User: The target is lipopolysaccharide heptosyltransferase I from Helicobacter. Its site mixes hydrophobic side chains and strand backbone with lysines and arginines. How can a 63-residue minibinder cover the greasy parts while satisfying the polar groups?

Target: MINPFNVNNAYSLPQHAWLELIAQVCKTHQVLVITYPAVHREFMQALRDYKRCRELDSRNLIIFANNKLPHLIALMTRASLCISPSTGTTHLALNLGVPSIGLYAQYDKPRWGHKDLHYITLEAPRDQLTKAQCQKTIQATTALLEQCLGETKTL

Starting binder: MRSSLSRSSRWKEILRLLIRILRNGDFSEDDEDFAAYIAPDFFDDPEDREEGIKRAEARLEAA

Predicted complex (target, then binder):
Amino acid sequence: MINPFNVNNAYSLPQHAWLELIAQVCKTHQVLVITYPAVHREFMQALRDYKRCRELDSRNLIIFANNKLPHLIALMTRASLCISPSTGTTHLALNLGVPSIGLYAQYDKPRWGHKDLHYITLEAPRDQLTKAQCQKTIQATTALLEQCLGETKTL
Amino acid sequence: MRSSLSRSSRWKEILRLLIRILRNGDFSEDDEDFAAYIAPDFFDDPEDREEGIKRAEARLEAA
Repeated sequence: MINPFNVNNAYSLPQHAWLELIAQVCKTHQVLVITYPAVHREFMQALRDYKRCRELDSRNLIIFANNKLPHLIALMTRASLCISPSTGTTHLALNLGVPSIGLYAQYDKPRWGHKDLHYITLEAPRDQLTKAQCQKTIQATTALLEQCLGETKTL
Repeated sequence: MRSSLSRSSRWKEILRLLIRILRNGDFSEDDEDFAAYIAPDFFDDPEDREEGIKRAEARLEAA
């Protein structure tokens, strides 16, 4: 599961970098994105625009539009991994025992440590991240994803 | 204590749950139109809930 949404905090990837990350993960894994009314239309338009110019294996991608907490919980508990910025979605995933990768500002990391939370540091707010910083973050996130899924196989 | 299900089995369970949500959905009027955007292929977003169900069932059969 990938949550690309952080409307309350500037520390996230820009939307095009989230779509690059989603496209990269879709090469080898199944991806679920759960949208909600405030973000859905903008996200779907950006996704359509991305696919005009870039490859994305949509056979491995599901977008589910949702505003029901019980449905979110039921879907989330079936995910092998959650990738999210610092949001309530990250807290919910961890409380449900879902392993998580958090894309966080350095100052957020020590606030509430969790055994199932792995950190990727965002060097700047979304509007200040360079292309090189976005690419580095995408590569680091993908590498950490493979580690987390590999550890699950050995247990 | 999460189940040690395979990633393929977890994906199939997600698809089955999405089909149940769409069939049995406790949707508001806005949610019914919104949930029709369950897009296994986002280039061909379904116009309604029945098309979303058909696409999810096709994905489940292919998995």

Expert: Every structure here is modeled, so read each effect on binding as a prediction, not a measurement. At the start, the binder's first helix lays Trp11, Leu17, Leu18 and Ile21 across a patch including target Ile62, Phe64 and Leu75. Binder Glu13, Asp31 and Asp45 form salt bridges with target Arg78, Lys68 and Arg48, respectively.

User: What does Ala35 to Gly do in the binder's strand?

Expert: It gives a predicted gain and becomes the running best. Ala35 has no stable target contact, whereas glycine grazes target Ala65. Elsewhere, binder Arg59 gains a hydrogen bond to the backbone of target Leu61. Removing the methyl group may let the strand approach more closely.

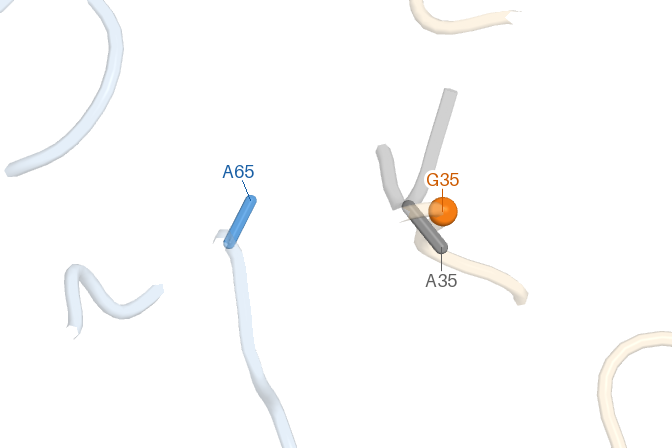
Binder Ala35 to Gly beside target Ala65, with the old side chain gray, the new one orange and target residues blue. Dashes in these pictures mark polar contacts in a single prediction; the description keeps to bonds found in a majority of the models.

User: And Phe42 to Glu, in a binder loop?

Expert: Predicted affinity is about the same, so the running best keeps phenylalanine. The ring rests against target Ser58, while glutamate finds no lasting partner. Binder Leu15 gains packing with target Ile62 as binder Trp11 loses it with target Leu32, changes that may offset each other.

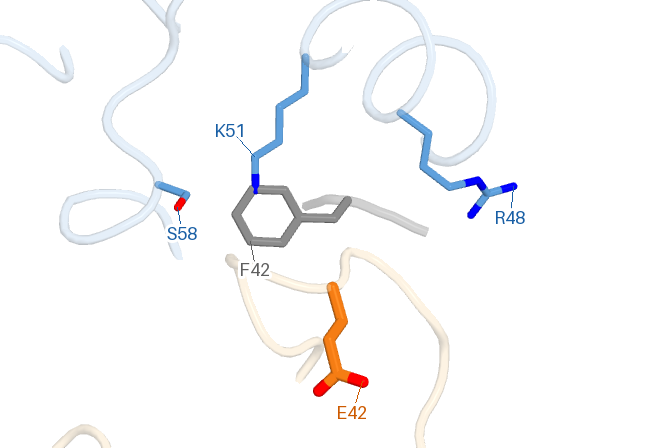
Binder Phe42 to Glu, with target Arg48, Lys51 and Ser58.

User: What about Arg59 to Tyr in the binder's second helix?

Expert: The predicted loss is large, and arginine stays. It hydrogen bonds to the backbone of target Ser58 and Leu61 and lies against target Arg59 and Ile62. The tyrosine variant cannot be placed reliably. A rigid ring probably cannot reproduce arginine's reach and its ability to donate several hydrogen bonds.

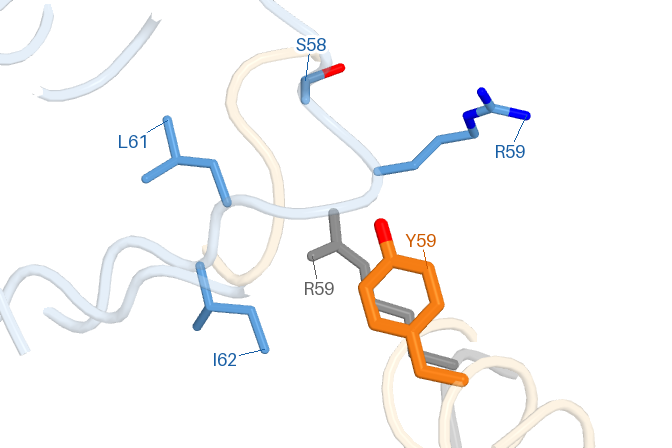
Binder Arg59 to Tyr, with target Ser58, Arg59, Leu61 and Ile62.

User: How does Arg10 to Tyr fare in the binder's first helix?

Expert: It is predicted to weaken binding and is dropped. Arg10 sits against target Ser80, and with tyrosine the binding arrangement becomes uncertain. A flexible, polar side chain may suit this spot better than a ring.

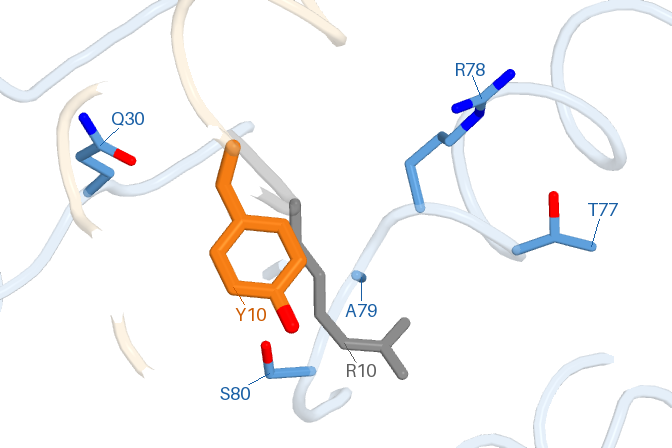
Binder Arg10 to Tyr, with target Gln30, Thr77, Arg78, Ala79 and Ser80.

User: Suppose binder Arg10 to Tyr comes with Glu32 to Arg and Arg59 to Lys?

Expert: That combination is computed to be unfavorable, leaving the running best unchanged. Beforehand, binder Arg10 meets target Ser80, binder Arg59 bonds to target backbone, and binder loop residue Glu32 has no steady partner. The variant yields no dependable pose. Tyr10 is unfavorable alone, but the effects of the other mutations cannot be separated.

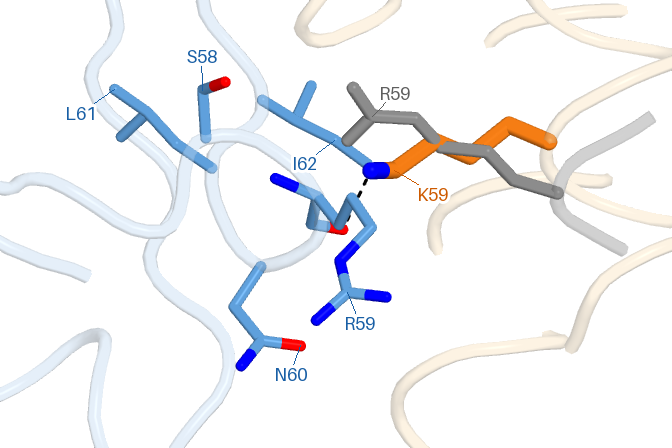
Binder Arg59 to Lys, with target Ser58, Arg59, Asn60, Leu61 and Ile62.

User: What happens with Ala36 to Phe in the binder's strand?

Expert: It is predicted to be tolerated, with no clear change, and is not kept. Alanine nestles against target Phe64, which the larger ring only brushes. Binder Ala39 and Pro40 gain packing with target Leu61 and Ser58, respectively, perhaps compensating.

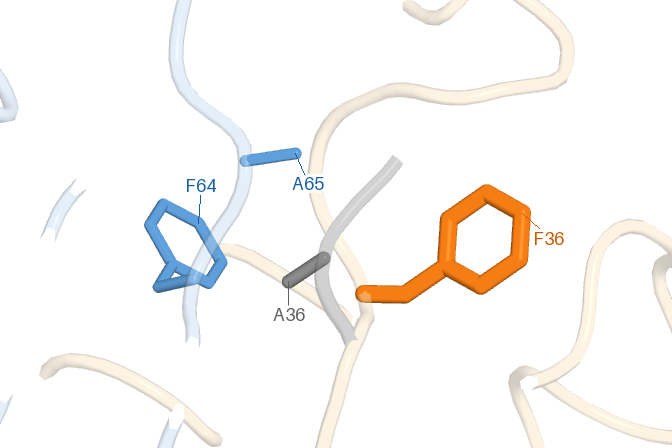
Binder Ala36 to Phe, with target Phe64 and Ala65.

User: And next door, Gly35 to Leu?

Expert: Predicted affinity is far lower, so glycine remains. Gly35 lightly contacts target Ala65, while the leucine variant has no trustworthy placement. Glycine fares better here than either alanine or leucine, suggesting that a side chain obstructs the strand's approach.

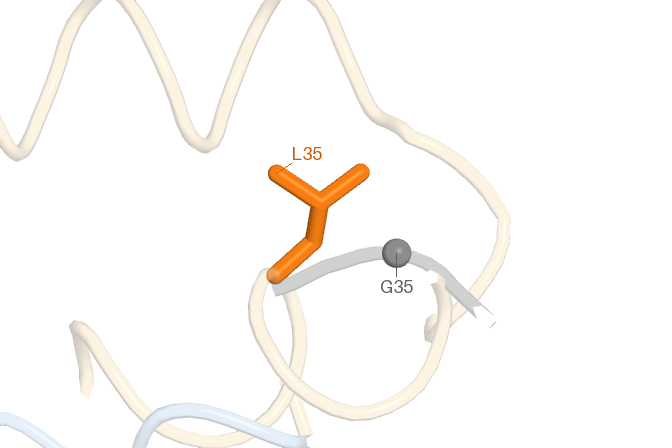
Binder Gly35 to Leu, laid onto the earlier design's pose, with no target residue close enough to draw.

User: What does Asp26 to Glu do in the loop after the binder's first helix?

Expert: It brings a predicted loss and is set aside. Aspartate skims target Lys68, and glutamate skims both Lys68 and His71. The pose shifts, and binder Arg7 gains packing with target Ser80. Since the charge is unchanged, the extra length may matter, though the contacts do not explain the loss.

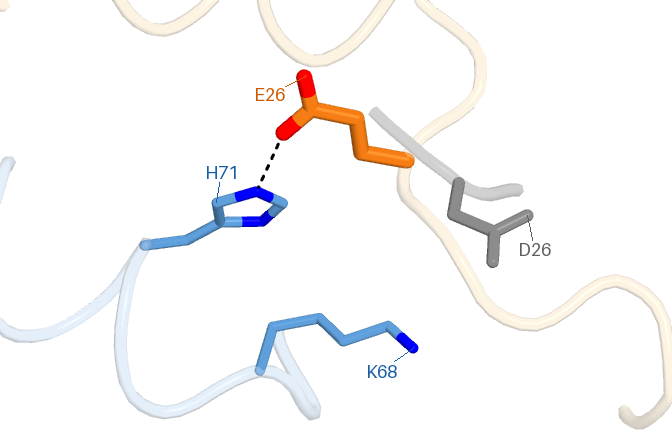
Binder Asp26 to Glu, with target Lys68 and His71.

User: How about Ala56 to Leu in the binder's second helix?

Expert: This mutation is predicted to strengthen binding and joins Gly35 in the running best. Alanine makes no persistent target contact, whereas leucine just reaches target Ile62. Binder Ile38 loses its packing on that same residue. Leucine may cover the hydrophobic surface better or stabilize its helix, but so light a contact settles little.

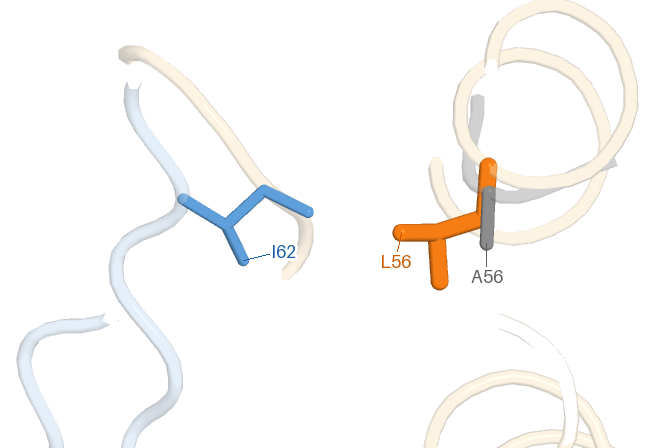
Binder Ala56 to Leu, with target Ile62.

User: What if binder Asp26 goes to Tyr?

Expert: Asp26 to Tyr is predicted to be damaging, and aspartate stays. The faint contact with target Lys68 disappears, although binder Arg7 gains a hydrogen bond to target His29. With glutamate also unfavorable, this loop may prefer a short acidic residue, for its own shape as well as for the nearby lysine.

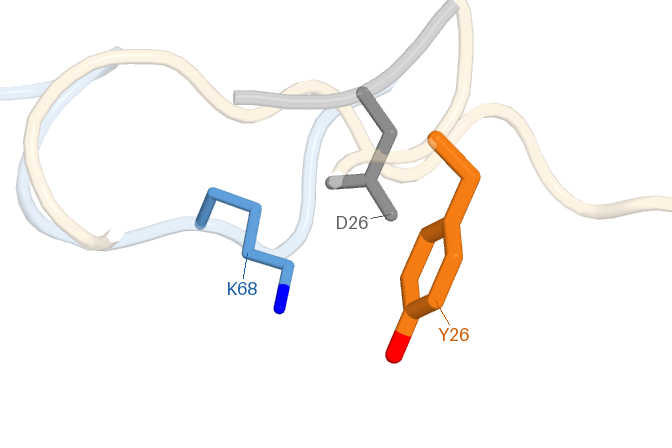
Binder Asp26 to Tyr, with target Lys68.

User: What about Phe34 to Met, Tyr37 to Phe and Asp41 to Arg, in and around the binder's strand?

Expert: Together they lower predicted affinity, and none is carried forward. Position 34 keeps a light contact with target Asn67. Position 37 trades glancing contacts with target Phe64 and Ala65 for ones with Asn67 and Lys68, and position 41 loses its slight touch on target Ser58. The pose shifts, possibly seating the strand less well, but no single mutation can be blamed.

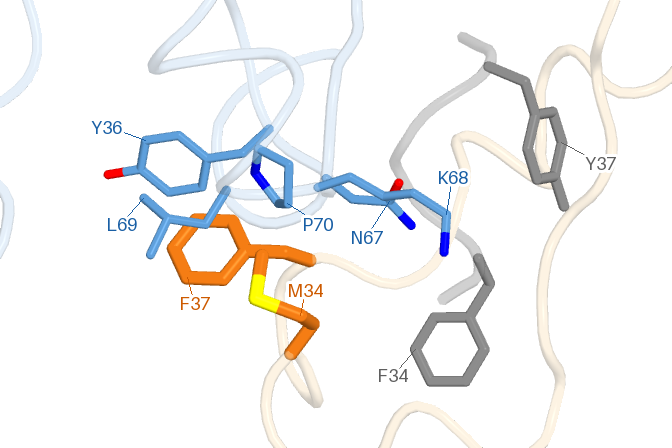
Binder Tyr37 to Phe and Phe34 to Met, with the old binder laid onto the new pose near target Tyr36, Asn67, Lys68, Leu69 and Pro70.

User: And Ala39 to Gly, just past the binder's strand?

Expert: It is computed to be favorable and enters the running best. Alanine brushes target Ile63, while glycine brushes target Ser58 and Leu61. Binder Phe34 gains packing with target Phe64, and binder Phe42 with target Ser58 and Leu61. Binder Leu22 and Arg59 lose packing with target Phe64 and Ile62, respectively. Glycine's backbone freedom may help the binder's rings settle.

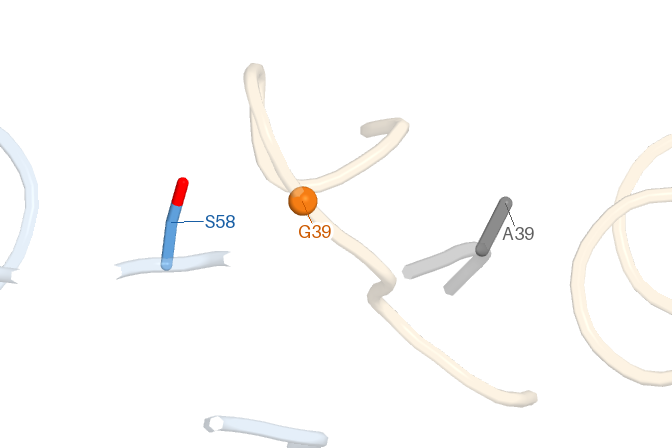
Binder Ala39 to Gly near target Ser58, with the old binder laid onto the new pose.

User: What comes of binder Leu17 to Gly, Phe27 to Tyr and Ala36 to Val together?

Expert: The variant is predicted to be advantageous, and all three pass into the running best. In the first helix, Leu17 presses on target Ala74 and Leu75, whereas glycine only grazes target Leu75 and Arg78. Loop position 27 has no stable target contact either way, and strand position 36 still lightly touches target Ile63 and Phe64.

Elsewhere, binder Glu13 gains a backbone hydrogen bond to target Arg78, and binder Ile14 gains packing with target Leu32. Against that, binder Arg20 approaches the like charge of target Arg78, and binder Arg59 loses its bond to target Ser58. The helix may sit better overall, but the credit belongs to the combination.

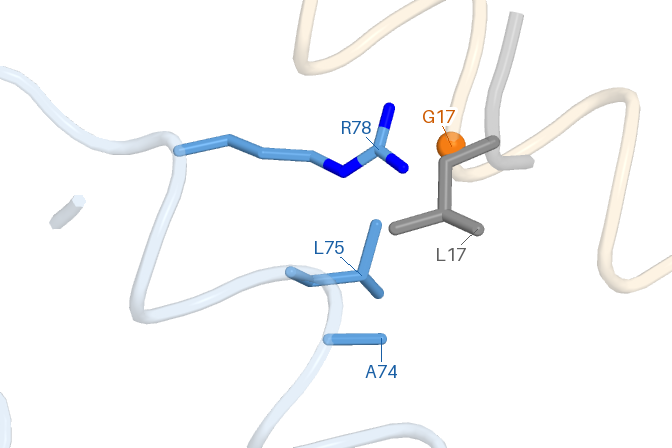
Binder Leu17 to Gly, with target Ala74, Leu75 and Arg78.

User: How do binder Phe42 to Tyr, Phe43 to Lys and Leu56 to Met fare?

Expert: Predicted binding is essentially unchanged, and so the running best stands. Either ring at 42 lies against target Met44, Leu47, Lys51, Ser58, Leu61 and Ile63, and tyrosine adds hydrogen bonds to the backbone of target Ser58 and Leu61. Loop position 43 still skims target Met44 and Arg48, while position 56 loses its touch on target Ile62. Binder Arg10 and Arg59 also lose packing with target Ser80 and Arg59, respectively, which may cancel any benefit from the new bonds.

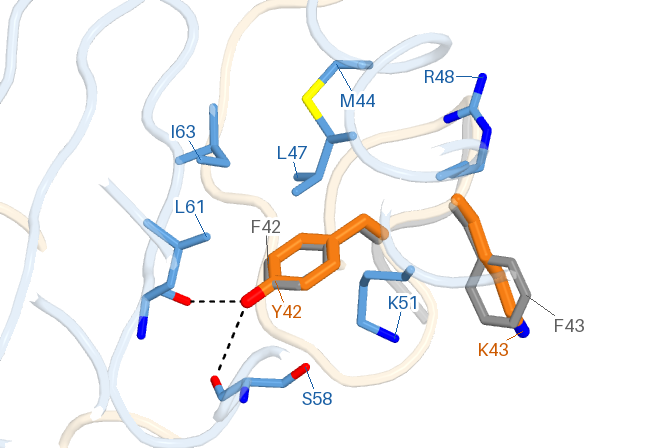
Binder Phe42 to Tyr and Phe43 to Lys, with target Met44, Leu47, Arg48, Lys51, Ser58, Leu61 and Ile63.

User: What does Ser28 to Asp do in the binder's loop?

Expert: It is computed to be about neutral and is not adopted. Serine has no regular target partner, and aspartate only just reaches target Asn67 and Lys68. So loose an approach to a positive charge probably contributes little.

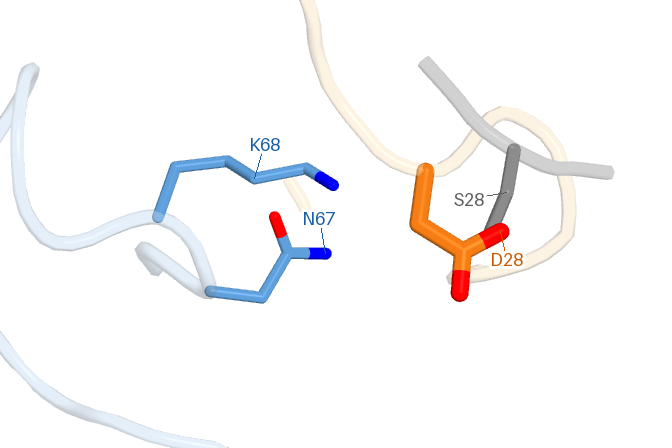
Binder Ser28 to Asp, with target Asn67 and Lys68.

User: And Glu32 to Ile in the same loop?

Expert: The result is a predicted loss, so glutamate stays. Both side chains graze target Arg41, but isoleucine offers no opposite charge, which may account for the difference. Binder Ile14 and Phe34 also lose packing with target Leu32 and His71, respectively, while binder Leu18 gains it with target Ile62.

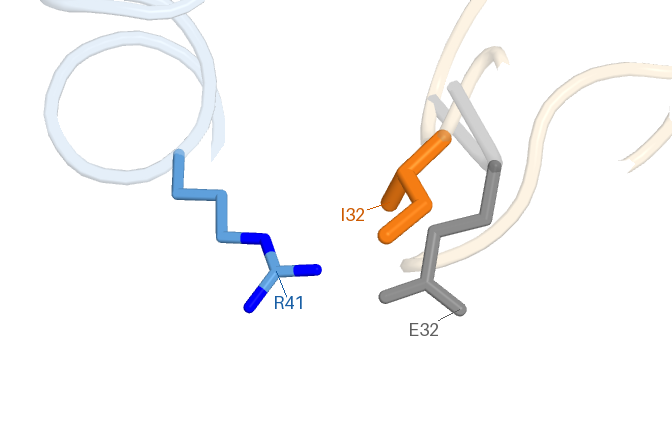
Binder Glu32 to Ile, with target Arg41.

User: Which design is best overall?

Expert: The one carrying Leu17 to Gly, Phe27 to Tyr, Ala35 to Gly, Ala36 to Val, Ala39 to Gly and Ala56 to Leu. Its predicted gain over the start is large, and its interface is modeled with confidence.

Final binder: MRSSLSRSSRWKEILRGLIRILRNGDYSEDDEDFGVYIGPDFFDDPEDREEGIKRLEARLEAA

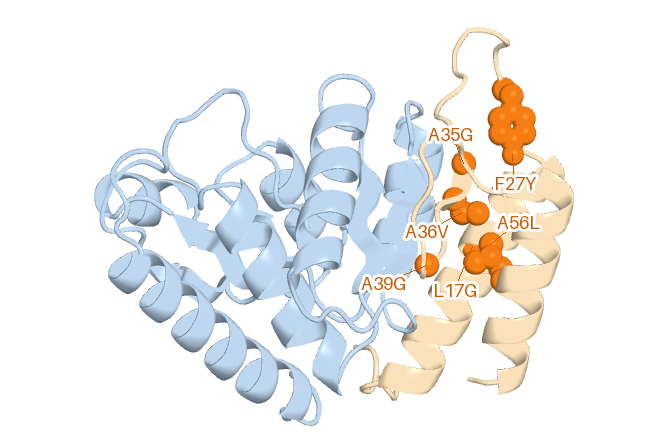
The whole final complex, with the target pale blue, the binder pale orange and side chains that differ from the start as orange spheres.

User: So what does this target want from a binder?

Expert: The predictions favor a hydrophobic helix face, with binder Trp11, Ile14, Leu18 and Ile21 covering target Leu32, Ile62, Phe64 and Leu75. Beside it, binder Gly35 and Tyr37 pair backbone to backbone with target Ala65 and Ile63, and glycine is favored at binder positions 35 and 39.

Aromatic rings extend the interface: binder Phe34 meets target Phe64 and His71, binder Tyr37 meets target His40 and Met44, and binder Phe42 lies among target Met44, Leu47 and Leu61. That last ring's value may depend on its setting, since glutamate is tolerated there in an earlier design.

Around the edge, the models favor acidic residues facing basic ones, with binder Glu13, Asp33 and Asp44 bridging to target Arg78, Arg41 and Arg48, respectively. They also favor keeping binder Arg10, Arg59, Asp26 and Glu32, and leucine over alanine at 56. In the binder, they argue against bulk at 35, tyrosine at 10 or 59, a larger residue at 26 and isoleucine at 32.